Antibody Fv mutants against a YcgL domain protein

The target was the YcgL domain-containing protein KDI36_19615 from Gammaproteobacteria.

Target sequence: MSRILCDVYKSSIKADLYIYVNRAEGLDRVPEALLKQFGSPALALTFELHAERRMAREDPAVVMQNLAAHGYHLQLPPADTWHG

Starting Fv, numbered sequentially along each chain: VH: EVQLQQSGAELVRPGASVKLSCTASGFKFRVKLMHWVKQRPEQGLEWIGRIDFIPIRTEYDPSFQGKATITADTSSNTAYLELSSLTSEDTAVYYCTRRNPALPNGFGYWGQGTSVTVSS VL: DIQMTQSPASLSASVGETVTITCRASGNIDNNLAWYQQKQGKSPQLLVYNANNLADGVPSRFSGSGSGTQYSLKINSLQPEDFGSYYCQHIDSYYPWTFGGGTKLEVK

Co-folded model of the target and the binder:
Amino acid sequence: MSRILCDVYKSSIKADLYIYVNRAEGLDRVPEALLKQFGSPALALTFELHAERRMAREDPAVVMQNLAAHGYHLQLPPADTWHG
Amino acid sequence: EVQLQQSGAELVRPGASVKLSCTASGFKFRVKLMHWVKQRPEQGLEWIGRIDFIPIRTEYDPSFQGKATITADTSSNTAYLELSSLTSEDTAVYYCTRRNPALPNGFGYWGQGTSVTVSS
Amino acid sequence: DIQMTQSPASLSASVGETVTITCRASGNIDNNLAWYQQKQGKSPQLLVYNANNLADGVPSRFSGSGSGTQYSLKINSLQPEDFGSYYCQHIDSYYPWTFGGGTKLEVK
Repeated sequence: MSRILCDVYKSSIKADLYIYVNRAEGLDRVPEALLKQFGSPALALTFELHAERRMAREDPAVVMQNLAAHGYHLQLPPADTWHG
Repeated sequence: EVQLQQSGAELVRPGASVKLSCTASGFKFRVKLMHWVKQRPEQGLEWIGRIDFIPIRTEYDPSFQGKATITADTSSNTAYLELSSLTSEDTAVYYCTRRNPALPNGFGYWGQGTSVTVSS
Repeated sequence: DIQMTQSPASLSASVGETVTITCRASGNIDNNLAWYQQKQGKSPQLLVYNANNLADGVPSRFSGSGSGTQYSLKINSLQPEDFGSYYCQHIDSYYPWTFGGGTKLEVK
């Protein structure tokens, strides 16, 4: 069963904005431009990610695909709190 | 040119401590992670642990808990490995290393190694 | 923790021969495996990542294969520069990351 240990970083600048990464890679593959707009990252959560993981707002398969393809997954604030 | 430059060889007494350094230069991007690896004479490679530079956090192989302390100075792109209570088992070459961010895994960049010799 | 058992520990071969080095994991590692070459007195260098992808600049006579718990590095038509030590390594999101015990490839 494919599974990874996933770190979730919270933005210091924008509320409810998160970056998910594979712990093995950390923030290595996050573009510098995104990190500048994200601010100082703070670790909010570490969890085990696999295709059967139940997640409230994110599809685990999409998160895993983004981590493999790009090295991060960006979670935007819920629509009722996001105006940008 | 990308380099991981390590501090010079150390000759130390049993029971002492030593602190090794690894400075990254030539990268087009901010260095965010560094790993340390031990190689005893005529033996294989052992992963010691890693440090994330932003935010600072560490992970260790359980066998190095209490022996190794990894720290960093993010302003100078330098990671440190401190080894305490030295014994003959700590005699080894110590490498700093990191993955190539263009690759999904594997250590693509290695320092030149620092030889530590603990006198008997 | 995943343990890596690498074999053989040493191997003698002639230039032009084909050799295979194996690495067995104590549990499924889902191709999260790298191979390294280390020449005498030098740092290790990455050869293969994700079990079967050659790192940049690595000659095509090297190939990695395997899945699950069984992995191999094959070197076709050995060249003089291929002699040295080889290591496999398990790399994924969980720690610790473990290396195989190594294989010393010597000229016969």

All structures and binding effects described here were predicted by a model, and none was measured in an experiment.

1. The first mutant combined VH R30S with VL Y95F. In the starting Fv, VH R30 in CDR-H1 formed a salt bridge with target E32, and VL Y95 in CDR-L3 lay against target R23. The pair was predicted to improve binding and became the reference, the design on which further swaps were made. The serine hydrogen-bonded to target E32 through both side chain and backbone, while the phenylalanine kept the tyrosine's contact. VH F29 and L33 also reached target E32 and D28, respectively, so the shorter side chain may have let CDR-H1 settle closer.

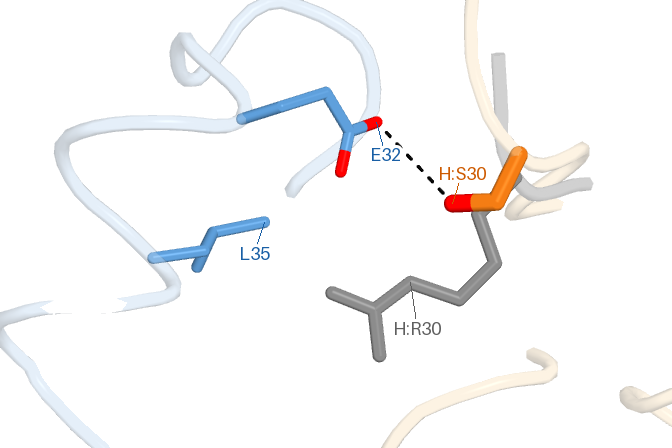
VH R30S, with the old side chain in gray, the new one in orange, and target E32 and L35 in blue. Only one of the repeated predictions is pictured each time, with dashes for its possible hydrogen bonds; the text goes by what most predictions agree on, which may be fewer bonds.

2. Next came VH R57W, E59D and R99Y. The old residues formed salt bridges with target D7, R23 and D28, respectively, and VH R99 also leaned on target E25. Predicted affinity fell sharply, and the reference was kept. The model could not place this Fv reliably, so its contacts were unknown, but disturbing all those charge pairs together was a plausible cause.

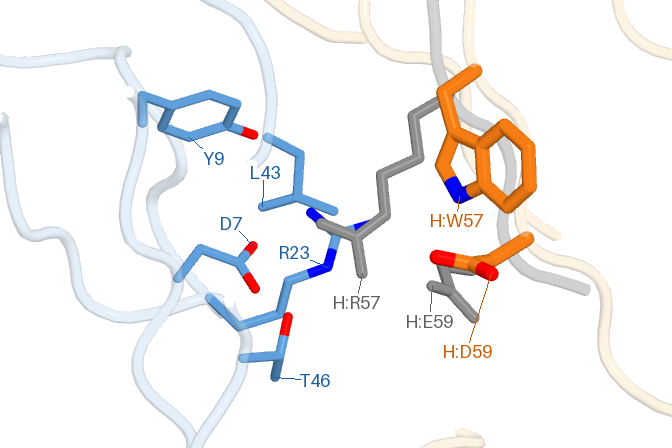
VH R57W and E59D overlaid on the reference pose, near target D7, Y9 and R23.

3. VH L33V, R57T and P104I changed each heavy-chain CDR. The leucine rested on target E25 and D28, the arginine paired with target D7, and the proline grazed target E25. The modelled interaction became much weaker. Valine retained only the target D28 contact, threonine found no lasting partner, and isoleucine merely brushed target A68. The shorter side chains at VH 33 and 57 probably lacked the necessary reach.

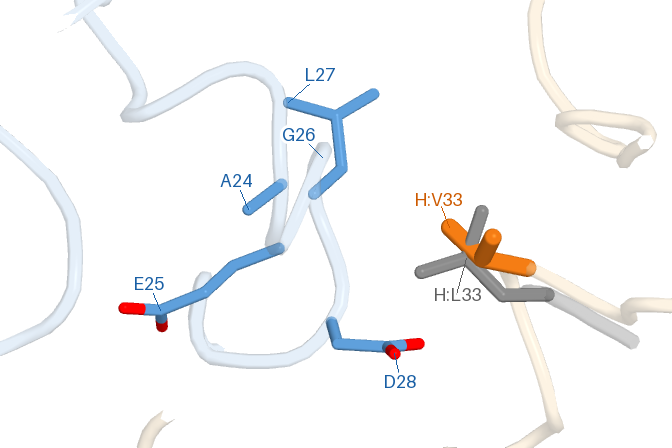
VH L33V beside the target loop from A24 to D28.

4. VH E59Y and R99S were joined by VL Y94F. VH E59 had paired with target R23, and VH R99 had engaged target E25 and D28. VL Y94 had covered target I4 and L5 while hydrogen-bonding to target E48. Predicted affinity rose, making this the new reference. VH Y59 lay against target R23, VH S99 scarcely reached target D28, and VL F94 spread across target R3, I4, L5 and E48. VL S93 also gained a hydrogen bond to target N22. Aromatic packing may have outweighed the lost salt bridges, which often contribute little when exposed to water, although no swap was isolated.

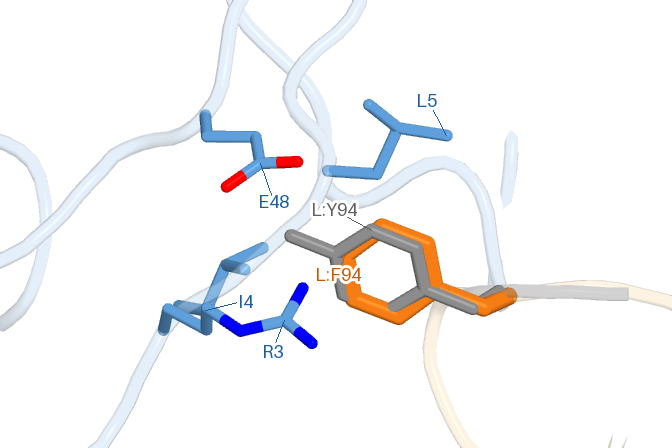
VL Y94F with target R3, I4, L5 and E48.

5. This mutant carried VH L33S, the reversion VH Y59E, and VL D92S. The leucine had contacted target D28, the tyrosine target R23, and the aspartate, only faintly, target A24. By the model, it was far less likely to bind. No dependable arrangement of the complex emerged, so the loss of both leucine and aromatic packing was only a possible explanation.

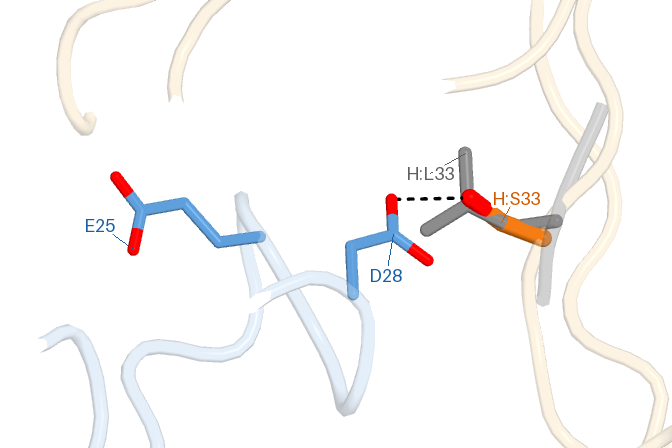
VH L33S with target E25 and D28.

6. VH P55T was paired with VL N32Y. The CDR-H2 proline sat on target Y9 and P41, whereas the CDR-L1 asparagine had no consistent partner. Predicted binding was essentially unchanged, and the reference stayed. Threonine kept the contact with target Y9 but not P41, and tyrosine skimmed target S2 and I4. Elsewhere, VH R57 lost its salt bridge to target D7 while VH K32 gained a hydrogen bond to the backbone of target D28, suggesting that gains and losses roughly cancelled.

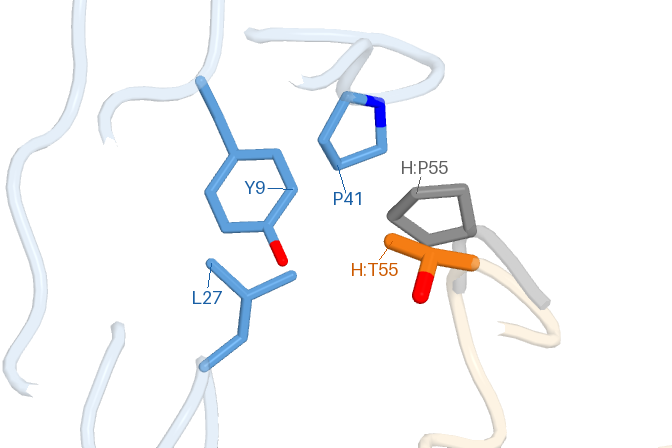
VH P55T with target Y9, L27 and P41.

7. VH L33S and P55T were then combined, replacing the leucine against target D28 and the proline against target Y9 and P41. The combination was predicted to impair binding. Serine hydrogen-bonded to target D28, and threonine again held only target Y9. Target D28 also traded its salt bridge with VH R98 for one with VH R50. Since VH P55T had been tolerated in mutant 6, the serine was the likelier cause, its hydrogen bond perhaps a poor substitute for leucine's bulk.

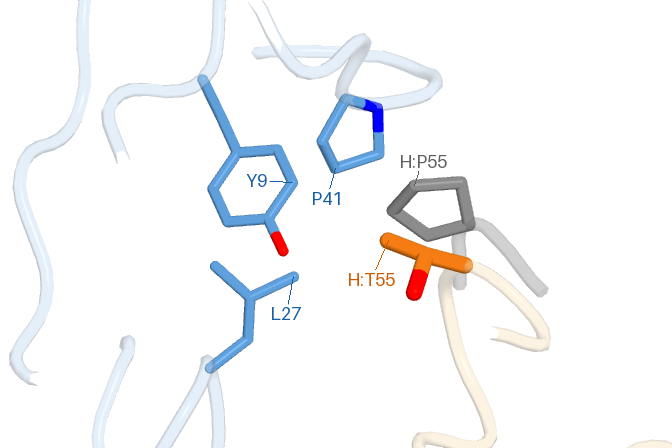
VH P55T near target Y9, L27 and P41.

8. Another mutant brought together VH L33S, VL N32Y and VL D92S. Of the old residues, the leucine rested on target D28, the asparagine had no stable contact, and the aspartate just reached target A24. The modelled interaction weakened. VL Y32 hydrogen-bonded to target N22, but both serines made only glancing contacts, and VH S30 and K32 lost their packing against target E32 and L35, respectively. The leucine may therefore have helped seat CDR-H1. The loss was milder than in mutant 5, perhaps because VH Y59 remained or because VL Y32 compensated.

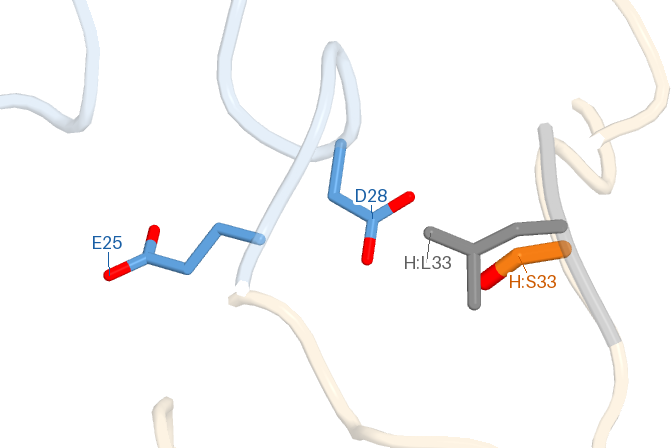
VH L33S beside target E25 and D28.

9. The next swaps were VH R50G, VH I54Y and VL S93F. VH R50 hydrogen-bonded to the backbone of target R23 and A24, and VH I54 touched target P41. VL S93 nestled against target I4 and L5, with hydrogen bonds to target N22 and the target L5 backbone. Predicted affinity dropped steeply, and the model settled on no clear binding mode. Neither glycine nor phenylalanine can supply those side-chain hydrogen bonds, and the new rings may also have crowded the interface.

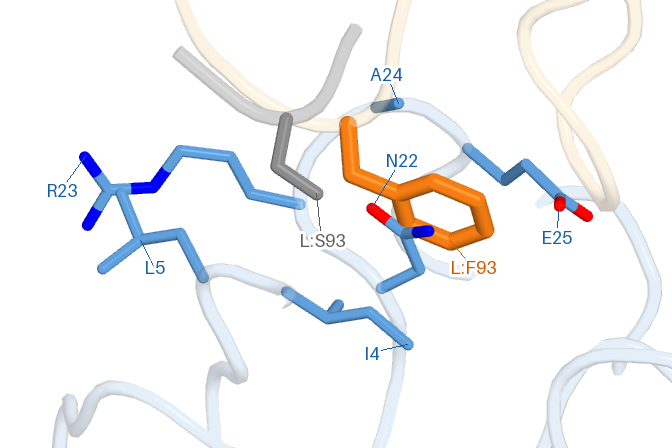
VL S93F overlaid on the reference pose, near target I4, L5 and N22.

10. VH R57F and R98H replaced the arginines that paired with target D7 and D28, respectively. These swaps were predicted to diminish binding greatly. The Fv's position was too uncertain to assign contacts. Phenylalanine is uncharged and histidine mostly so at neutral pH, so both aspartates probably lost a complementary charge.

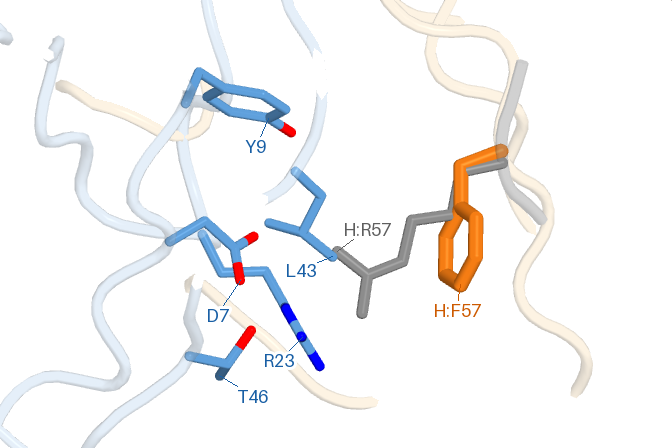
VH R57F overlaid on the reference pose, near target D7, Y9, R23 and L43.

11. VH S30K and I54V altered the serine hydrogen-bonded to target E32 and the isoleucine against target P41. The model rated this mutant much less likely to bind and gave no trustworthy pose. Although lysine could in principle pair with glutamate, this result and mutant 1 both fitted a preference for a small residue at VH 30 over a long basic one. Valine's shorter reach may also have mattered.

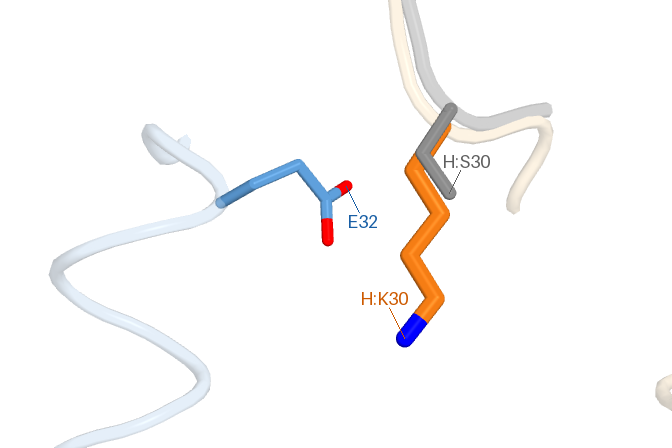
VH S30K overlaid on the reference pose, beside target E32.

12. VH Y59F and N105G came with VL I91S. The tyrosine lay against target R23, while the other two residues had no persistent target contact. The swaps were predicted to boost binding, and this mutant became the reference. VH F59 stayed on target R23, VH G105 still had no partner, and VL S91 lightly touched target A24. VH R57 gained a hydrogen bond to target Y9 and contact with target L43, and VH P104 shifted from target E25 to R29, though VH S30 and VL S93 lost hydrogen bonds. The swapped residues' own contacts did not explain the gain; smaller side chains may have let neighbouring loops fit better.

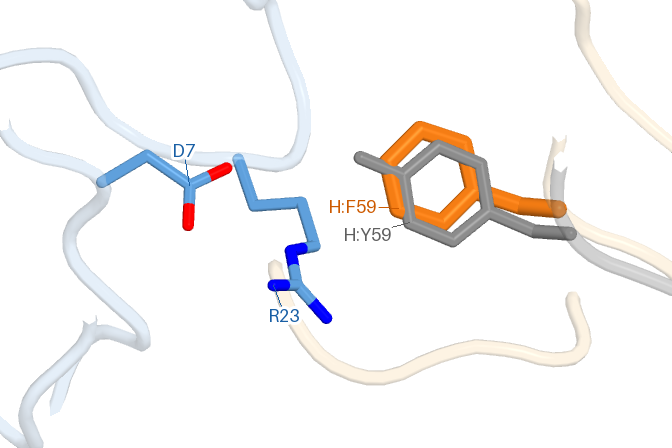
VH Y59F with target D7 and R23.

13. VH R57K, F59E and P101E followed. The arginine engaged target D7, Y9 and L43, despite lying near the like charge of target R23. The phenylalanine rested on target R23, and the proline grazed target D28 and R29. The modelled interaction was far weaker, with no reliable geometry to inspect. Lysine kept the charge but perhaps could not reproduce arginine's hydrogen bonding. As in mutant 5, the ring at VH 59 was lost, and target D28 may have repelled the glutamate at VH 101.

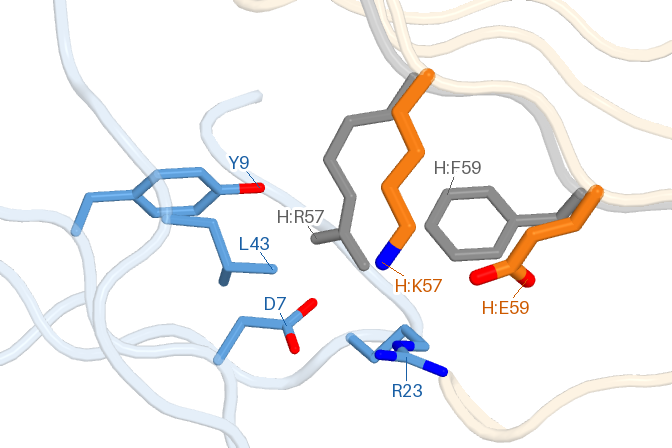
VH R57K and F59E overlaid on the reference pose, with target D7, Y9, R23 and L43.

14. VH K32N, D52H and P101I were made together. The lysine lay along target L27 and L35, the aspartate brushed target Y9, and the proline sat at the edge of target D28 and R29. The set was predicted to impair binding severely, and the model could not locate the Fv with any certainty. Asparagine lacks lysine's long aliphatic stem, which may have been needed against those leucines, but either of the other swaps could have contributed.

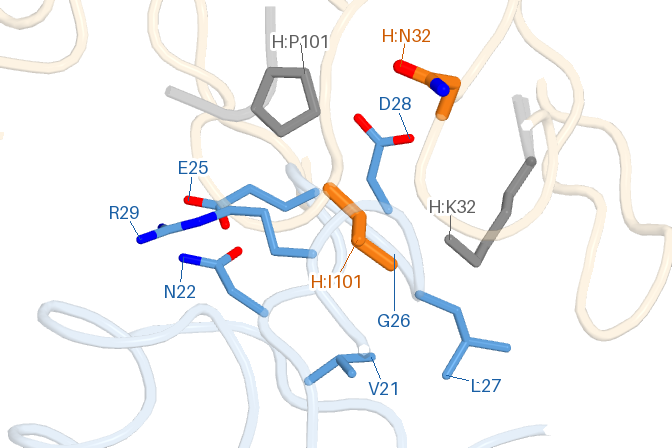
VH K32N and P101I overlaid on the reference pose, near target L27, D28 and R29.

15. VH P55M and R57F replaced the proline on target Y9 and P41 and the arginine engaging target D7, Y9 and L43. Predicted affinity fell a long way. Methionine preserved the proline's contacts, whereas phenylalanine made no sustained contact at all. That pointed to the missing arginine, consistent with the large predicted loss in every mutant that replaced it, although it was never swapped alone.

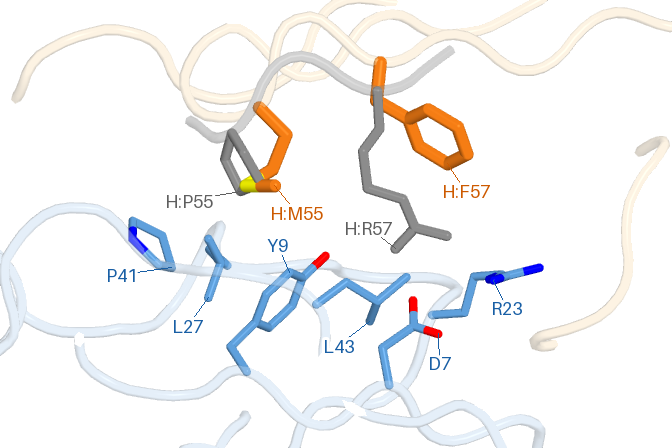
VH P55M and R57F with target D7, Y9, P41 and L43.

The best design was mutant 12, which was predicted to bind far better than the starting Fv. It carried VH R30S, E59F, R99S and N105G with VL I91S, Y94F and Y95F, and its interface was modelled with confidence.

Final sequence: VH: EVQLQQSGAELVRPGASVKLSCTASGFKFSVKLMHWVKQRPEQGLEWIGRIDFIPIRTFYDPSFQGKATITADTSSNTAYLELSSLTSEDTAVYYCTRSNPALPGGFGYWGQGTSVTVSS VL: DIQMTQSPASLSASVGETVTITCRASGNIDNNLAWYQQKQGKSPQLLVYNANNLADGVPSRFSGSGSGTQYSLKINSLQPEDFGSYYCQHSDSFFPWTFGGGTKLEVK

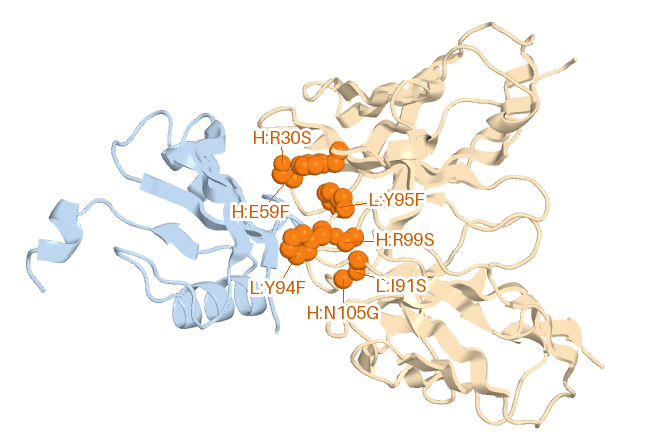
The final complex, with the target in pale blue, the Fv in pale orange and side chains that differ from the start as orange spheres.

For this target, the predictions favored arginines at specific polar sites: VH R57 against target D7 and Y9, VH R98 against target D28, and VH R50 against the backbone of target R23 and A24. They favored aromatic packing on target R23, from VH 59 and VL F95, with VL W97 on target A24. Around target I4 and L5, the preferred design used VL F94 for packing and the small VL S93 for a backbone hydrogen bond. It also had a small residue at VH 30 beside target E32, and kept aliphatic contacts from VH K32 to target L27 and L35, VH L33 to target D28, and VH I54 to target P41.

The predictions argued most consistently against replacing VH R57, even with lysine, shortening VH L33, or returning VH 59 to an acid. A long basic residue at VH 30 and a bulky one at VL 93 also looked unfavorable, on thinner evidence. Because every mutant combined swaps, each of these preferences remained an inference.